The binder, an antibody Fv, covers a largely helical surface of an EAL domain-containing protein, where exposed hydrophobic side chains lie between two acidic patches.

Target: MEKEVLKKAEKIMELAESIVDDLQDNSKTYTEAIDKLQAMKLETQLDDFIYSTLHLRMVQEKPTVKDRLRFD

Starting Fv: VH: QVQLVQSGGGVVQPRRSLRLSCAASGFTFSDYFMHWVRQAPGKGLEWVAVILPDGDRKYYADSVKGRFTVSRDNSKNTLYLQMNSLRAEDTSVYYCARLQPVRGPYILFRTYFDTWGQGTLVTVSS VL: QPVLTQPPSASGSPGQRVTISCSGSSSNGLFPFINWYQQLPGTAPKLLIYSNNKRPSGVPDRFSGSKSGTSASLAISGLQSEDEAVYYCAALDFFNPNVWVFGGGTKLTVL

Predicted structure:
């Protein structure tokens, strides 16, 4: 029982990350991706997951001054 | 050099309020998730709150919900914790901490606190 | 309601190897990645291990971490008197991924 719930939870997270990938693939900047996310008006927990993932990816990539202006 | 410098602690009576400050330098503060973690005397670490870069998304431990408010001023590179309706069990050293991500799948879970403030003691005593 | 459980204390003699355990309490306490923090007396915690088994720059390789299922372990080989500290495991709750959980801490005494 517990192993199957964990496997399903991992698949849900894979799908949620796939949404982040799709937003980035269809956006020129992180700001554009976040704007598209806001327009979708997703359920709060999913919205928070995607928002957090976009920001952490941006921080991990160590954006230049040019990339940082994408969030303005 | 990445630094977090805290201020604002002290001794207060129950049901009073305090505001803690955490001043950041050496990094682009507005990009980072910022957290508060506390430690009661002789006890372990307890996570308190997080605020995301937009300043709007905030999450709290159940023990402080409705009483504490985390906020940030990105123009001043400063994180705040407003503590209202203080109780004796809120007596702790309060740390601010910066959340750092690591490359990889599920990046949200690949994070850690890489920089901590020096801690600020809050004592709630009648 | 998830919990990370650590023994309250551990001890070893100089030069020995010590392990400190960290275990999740139940299935709703899923923690895919465990970090370890060292807290020396009177100081803020310091990152020791991240992502179960990775060491940040500046942490000696005598500190190592591992994870199997819901159990994680910190190992300290070649124990030294300056290793006397409190060690915390920590993780994000998988089901509430903005909420951090710390273990209760393990006070390590060097005999």
């Amino acid at each position: 029982m517990e192993k199957e719930v964990l496997k399903k939870a991992e698949k849900i997270m894979e799908l949620a990350e796939s949404i982040v990938d799709d937003l980035q693939d269809n956006s020129k900047t992180y700001t554009e991706a976040i704007d598209k996310l806001q327009a979708m008006k997703l359920e709060t927990q999913l919205d928070d997951f995607i928002y957090s993932t976009l920001h952490l990816r941006m921080v991990q990539e160590k954006p230049t001054v040019k990339d940082r202006l994408r969030f303005d | 050099q990445v630094q977090l410098v805290q201020s604002g602690g002290g001794v207060v009576q129950p049901r009073r309020s305090l505001r803690l400050s955490c001043a950041a330098s050496g990094f682009t503060f507005s990009d980072y998730f910022m957290h508060w973690v506390r430690q009661a005397p002789g006890k372990g670490l307890e996570w308190v709150a997080v605020i995301l870069p937009d300043g709007d998304r905030k999450y709290y431990a159940d023990s402080v919900k409705g009483r504490f408010t985390v906020s940030r001023d990105n123009s001043k590179n400063t994180l705040y914790l407003q503590m209202n309706s203080l109780r004796a069990e809120d007596t702790s050293v309060y740390y601010c901490a910066r959340l750092q991500p690591v490359r990889g799948p599920y990046i949200l879970f690949r994070t850690y606190f890489d920089t901590w403030g020096q801690g600020t003691l809050v004592t709630v005593s009648s | 309601q998830p919990v990370l459980t650590q023994p309250p204390s551990a001890s070893g003699s100089p030069g020995q190897r010590v392990t400190i355990s960290c275990s999740g309490s139940s299935s709703n306490g899923l923690f895919p990645f465990i970090n370890w923090y060292q807290q020396l007396p009177g100081t803020a915690p310091k990152l020791l291990i991240y992502s179960n088994n990775k060491r940040p720059s500046g942490v000696p390789d005598r500190f190592s971490g591992s994870k199997s299922g819901t159990s994680a372990s910190l190992a300290i080989s070649g124990l030294q008197s300056e290793d006397e500290a409190v060690y915390y495991c920590a993780a994000l709750d998988f089901f509430n991924p903005n909420v951090w959980v710390f273990g209760g801490g393990t006070k390590l005494t060097v005999l």

Numbering runs sequentially along each chain. At the outset, heavy-chain CDR3 lies across target M13, F49 and L56 and reaches the acidic E14 and E17. Heavy-chain CDR2 meets target Y51 and the other acidic patch, D47 and D48. All structures and binding outcomes here are computed, and none is measured.

## Design 1: Three aromatic side chains

The heavy-chain replacements are D to W at position 31, I to Y at 107 and L to W at 108. There is reason to expect that they make binding far weaker. In the parent sequence, heavy-chain D31 pairs with target R68, while heavy-chain I107 and L108 fit against target L56 and its neighbours. Large rings may crowd that fit, but the variant cannot be placed reliably, and it is dropped.

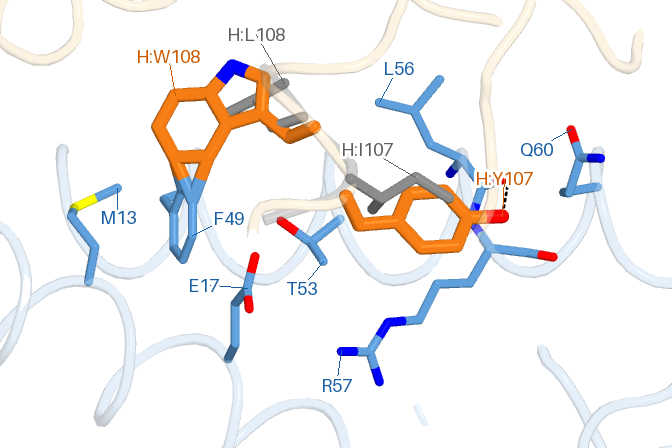
Heavy-chain I to Y at 107 and L to W at 108 near target F49 and L56, with old side chains gray, new ones orange and target residues blue. In every panel, a dashed line is a polar contact in that particular model; the discussion ignores those that don't recur across predictions.

## Design 2: Two arginines

With heavy-chain P to R at position 105 and light-chain N to R at 96, predicted binding is stronger than in the parent sequence. The proline only grazes target E17, whereas heavy-chain R105 lies along it and forms salt bridges with target E14 and D21. These plausibly outweigh repulsion from nearby target R57. Light-chain 96 makes no lasting contact either way. Both replacements are kept.

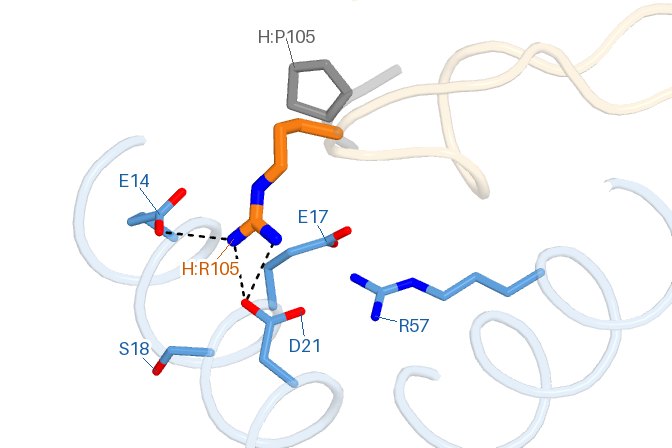
Heavy-chain P to R at 105, with target E14, E17, D21 and R57.

## Design 3: Both CDR3 loops

Heavy-chain P to I at position 101 and Y to V at 106, with light-chain P to R at 97, leave a weaker predicted binder. Valine still touches target M13 but loses the tyrosine's packing and hydrogen bond with target E14. The isoleucine trades target V59 for E61, and the arginine bonds to the backbone of target Q45. The Fv also shifts, taking heavy-chain I107 off target R57 and Q60. The parent sequence stands.

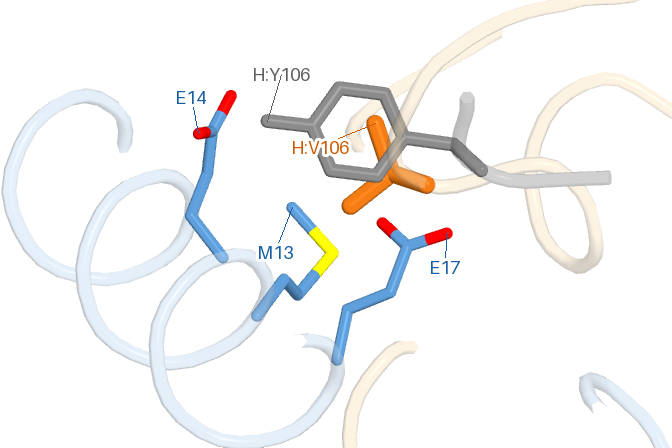
Heavy-chain Y to V at 106, with target M13, E14 and E17.

## Design 4: Heavy-chain 103

Here the model has heavy-chain R to P at position 103, which appears to enhance binding. Both residues rest on target Q60, and the only new contact is between light-chain L30 and target A9, so contacts explain little. Proline restricts the backbone and may help hold the loop in its bound shape. It is carried forward.

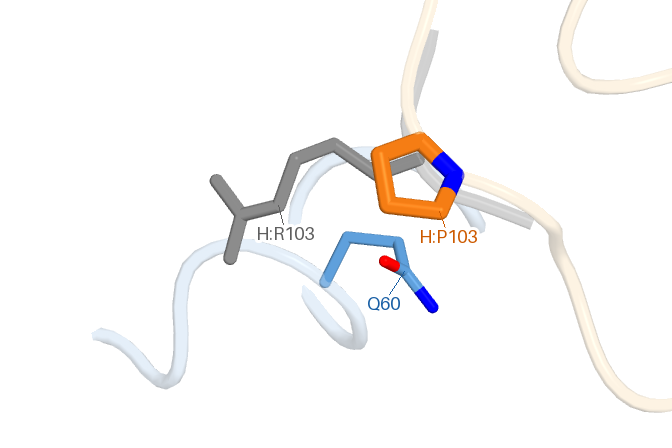
Heavy-chain R to P at 103 beside target Q60.

## Design 5: Heavy-chain 33, 102 and 112

Heavy-chain F to I at position 33, V to T at 102 and Y to L at 112 are expected to strengthen binding. The isoleucine keeps target L56 but gives up S52 and H55. The threonine's backbone bonds to target Q60, which valine only brushes, and neither residue at 112 holds a contact. The new bond may help, though the three effects cannot be separated. All are kept.

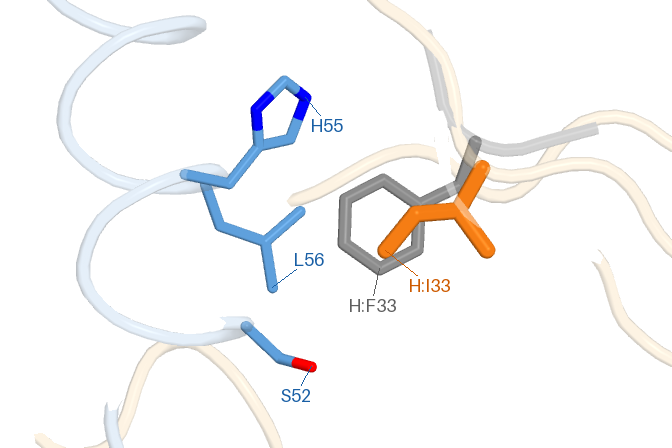
Heavy-chain F to I at 33, with target S52, H55 and L56.

## Design 6: Glutamates and prolines

With heavy-chain L to P at position 52 and R to E at 105, plus light-chain L to E at 30 and P to N at 97, modelled binding is far weaker. No dependable complex emerges. In the parent sequence, heavy-chain L52 rests on target Y51 and light-chain P97 on target D48 and F49. Glutamate at heavy-chain 105 would face target E14 and D21, probably turning attraction into repulsion. None is kept.

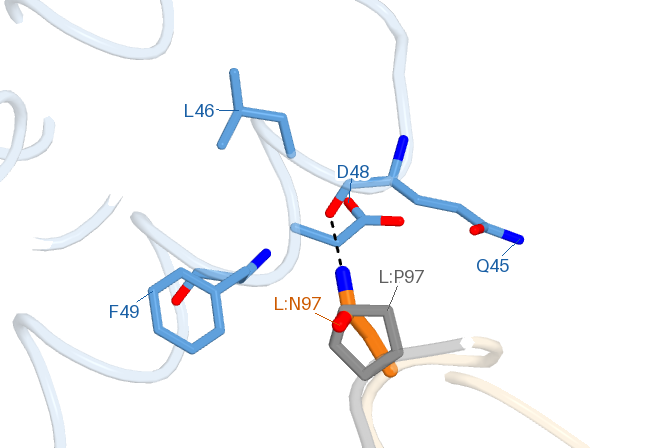
Light-chain P to N at 97, with target Q45, D48 and F49.

## Design 7: Two reversions, two glycines

Heavy-chain I to F at position 33, D to G at 54 and T to V at 102, with light-chain N to G at 98, give a weaker predicted binder. Phenylalanine regains target S52 and H55, and valine reaches target F71. However, heavy-chain 54 and 102 lose their hydrogen bonds to target Y51 and Q60, as does light-chain 98 to target S52. The extra packing apparently fails to compensate, and the parent sequence stays.

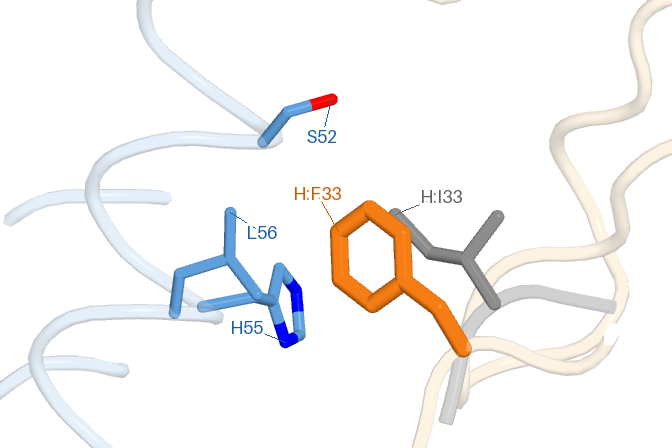
Heavy-chain I to F at 33, with target S52, H55 and L56.

## Design 8: Heavy-chain 100 and 103

Heavy-chain Q to D at position 100 and P to G at 103 are modelled together and appear to impair binding severely. Neither original residue makes much contact, and the variant has no trustworthy placement. Glycine may loosen a loop that proline restrains. The pair is set aside.

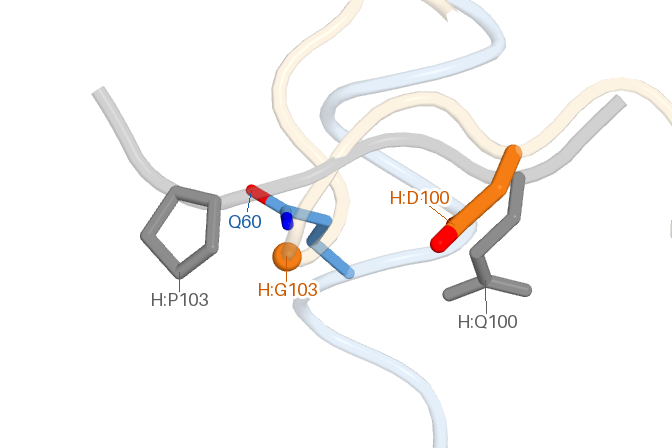
Heavy-chain Q to D at 100 and P to G at 103, laid onto the earlier design's pose near target Q60.

## Design 9: Small polar side chains

There is reason to expect that heavy-chain Q to D at position 100 and I to T at 107, with light-chain G to S at 29, make binding stronger. Threonine gives up packing on target T53, R57 and Q60, keeps L56, and hydrogen-bonds to E17 through both side chain and backbone. A hydroxyl seems to suit this border between hydrophobic and acidic surface. The aspartate only grazes target F71, and the serine finds no steady partner. All three are kept, and the tolerance of aspartate here casts suspicion on the glycine in design 8.

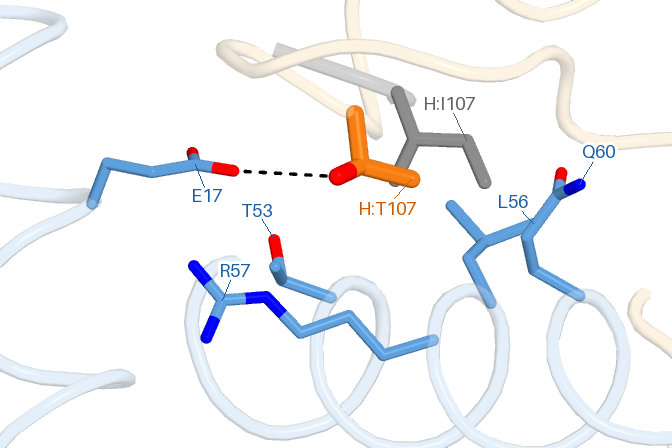
Heavy-chain I to T at 107, with target E17, T53 and L56.

## Design 10: Lysine and tyrosine

With heavy-chain P to K at position 103 and light-chain N to Y at 98, computed binding is much weaker than in the parent sequence. The proline lies against target Q60 and F71, and the asparagine skirts target D48 and S52. A looser loop or a crowding ring could be responsible, but the new geometry is too uncertain to tell. Both are dropped.

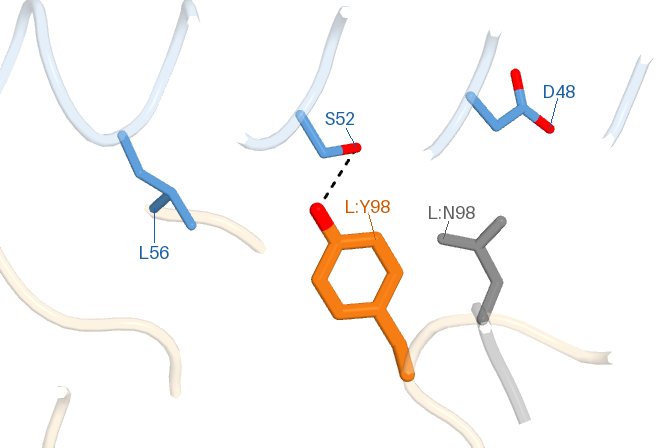
Light-chain N to Y at 98, with target D48, S52 and L56.

## Design 11: Both CDR2 loops

Heavy-chain R to Y at position 57 and light-chain R to K at 55 leave a far weaker predicted binder. Tyrosine keeps contact with target Y51 and hydrogen-bonds to D47, but cannot reproduce the salt bridges to D47 and D48. The light-chain replacement loses only a glancing touch on target R70, so the missing heavy-chain charge is the likelier cause. Neither is retained.

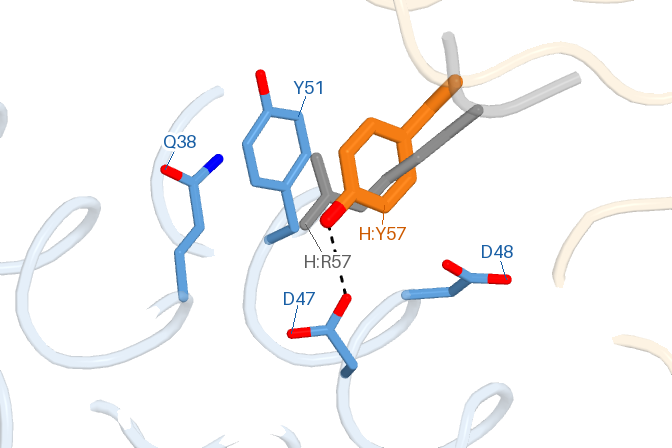
Heavy-chain R to Y at 57, with target D47, D48 and Y51.

## Design 12: Across three loops

This model combines heavy-chain Y to W at position 32 and P to S at 53 with light-chain R to E at 55, and binding appears greatly impaired. In the parent sequence, the tyrosine covers target V59 and the proline meets target Y51 and H55. That packing may be disturbed, although there is no reliable structure to show it. The parent sequence is unchanged.

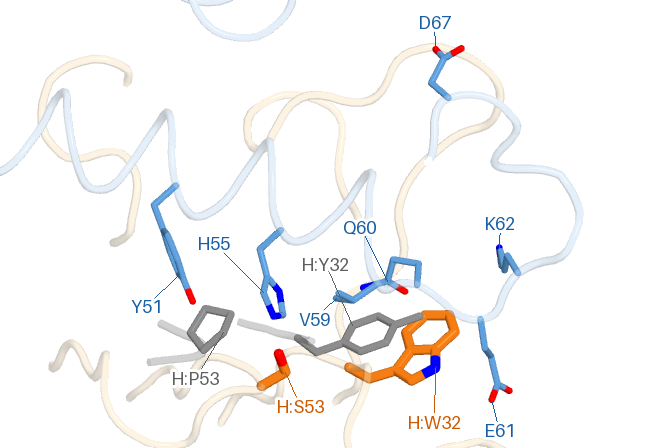
Heavy-chain Y to W at 32 and P to S at 53, with target Y51, H55 and V59.

## Design 13: Heavy-chain 54, 107 and 112, light-chain 54

Heavy-chain D to G at position 54, T to I at 107 and L to A at 112, with light-chain K to N at 54, are expected to weaken binding greatly. The variant cannot be positioned with confidence. The heavy-chain replacements remove side chains that engage target Y51, E17 and F71 respectively, so several losses may add up. All four are discarded.

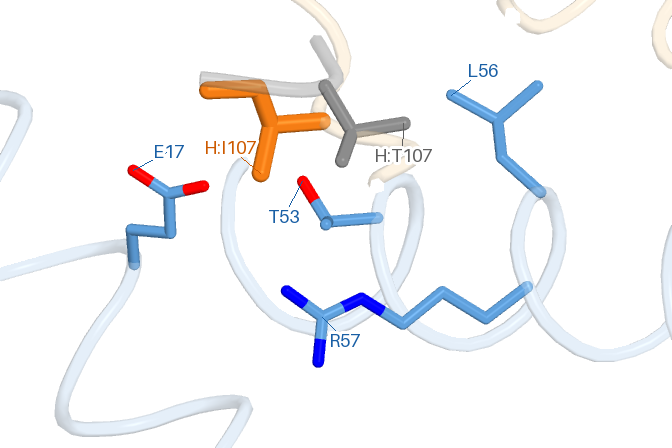
Heavy-chain T to I at 107, with target E17, T53 and L56.

## Design 14: Redistributing charge

With heavy-chain Y to K at position 59 and D to L at 114, plus light-chain K to N at 54 and S to T at 57, predicted binding is stronger. The new lysine turns a hydrogen bond with target D48 into a salt bridge and also bonds to target Q45, consistent with this patch preferring positive charge. The leucine exchanges a salt bridge to target R70 and contact with F71 for packing on L69. Light-chain 57 moves from target R70 to D72, while light-chain 54 stays unengaged. All four are kept and share the credit.

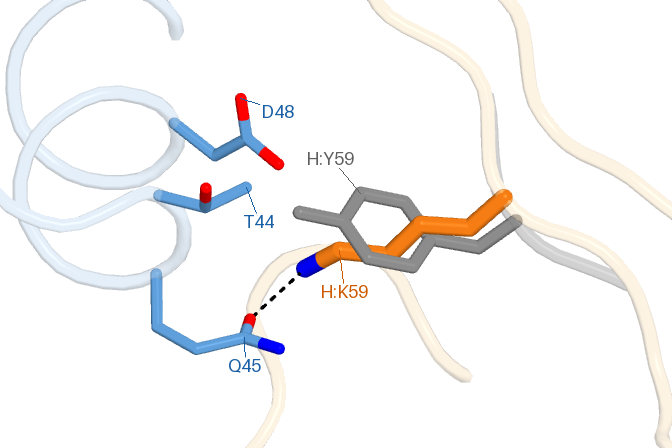
Heavy-chain Y to K at 59, with target Q45 and D48.

## Design 15: One ring out, another in

Heavy-chain Y to L at position 32 and P to F at 103, with light-chain R to K at 96, leave a much weaker predicted binder. These positions keep their contacts with target V59, Q60 and Q45 respectively, the last two faint. Elsewhere, heavy-chain D31 and P53 lose target M58 and Y51. Such modest changes hardly explain the drop, though losing the proline may again matter. The parent sequence stands.

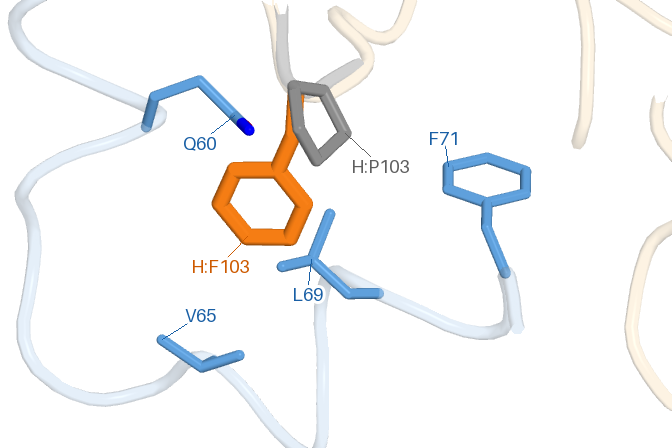
Heavy-chain P to F at 103, with target Q60, L69 and F71.

## Design 16: Histidine, methionine and tryptophan

Heavy-chain R to H at position 105 and F to M at 109, modelled with light-chain P to W at 32, appear to impair binding severely. The Fv shifts, and the salt bridges to target E14 and D21 give way to a bond from the histidine's backbone to target Q60. Methionine keeps target M13, but tryptophan sits on A9 and E10 instead. Heavy-chain Y106 also loses its packing on target M13 and its hydrogen bond to E14. A mostly neutral histidine probably anchors this patch poorly, though the tryptophan's bulk may contribute. None is kept.

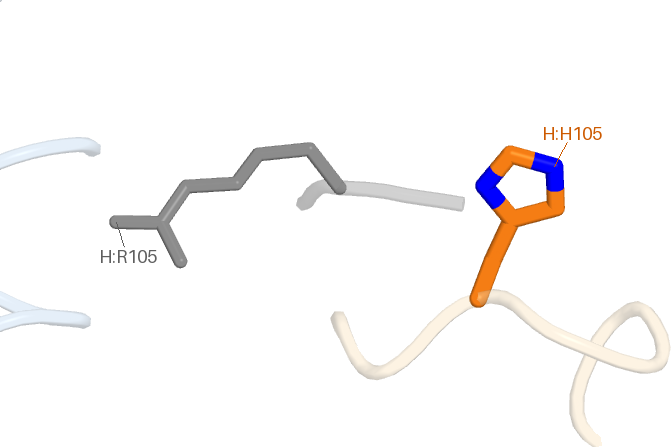
Heavy-chain R to H at 105, with the old binder laid onto the new pose and no target residue close enough to draw.

## What this target wants

The best overall is design 14, which also carries the replacements from designs 2, 4, 5 and 9 and is predicted to bind far better than the start.

Final Fv: VH: QVQLVQSGGGVVQPRRSLRLSCAASGFTFSDYIMHWVRQAPGKGLEWVAVILPDGDRKKYADSVKGRFTVSRDNSKNTLYLQMNSLRAEDTSVYYCARLDPTPGRYTLFRTLFLTWGQGTLVTVSS VL: QPVLTQPPSASGSPGQRVTISCSGSSSNSLFPFINWYQQLPGTAPKLLIYSNNNRPTGVPDRFSGSKSGTSASLAISGLQSEDEAVYYCAALDFFRPNVWVFGGGTKLTVL

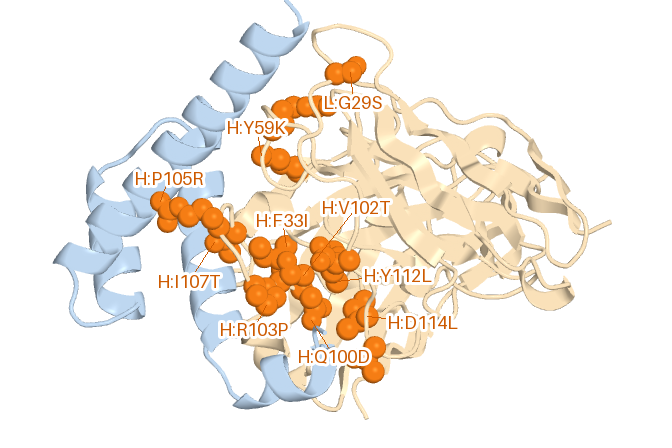
The final complex, with the target pale blue, the binder pale orange and side chains that differ from the start as orange spheres.

The predictions favor a hydrophobic centre with positive charge on either side. In the centre, heavy-chain I33, P101 and L108 cover target L56, while heavy-chain Y106 and F109 and light-chain P32 and F94 surround target M13. On one side, heavy-chain R105 pairs with target E14 and D21, supported by hydrogen bonds from heavy-chain Y106 and T107 to target E14 and E17. On the other, heavy-chain R57 and K59 meet the target's D47 and D48 patch, while heavy-chain 52 to 54 hold target Y51.

They also favor proline at heavy-chain 103, the only replacement tested alone, perhaps for loop shape more than contact. The warnings are less certain because they come from combined replacements: avoid neutralizing or reversing the charges facing the acidic patches, putting large rings at heavy-chain 107 and 108, or stripping away the hydrogen bonds around the hydrophobic centre.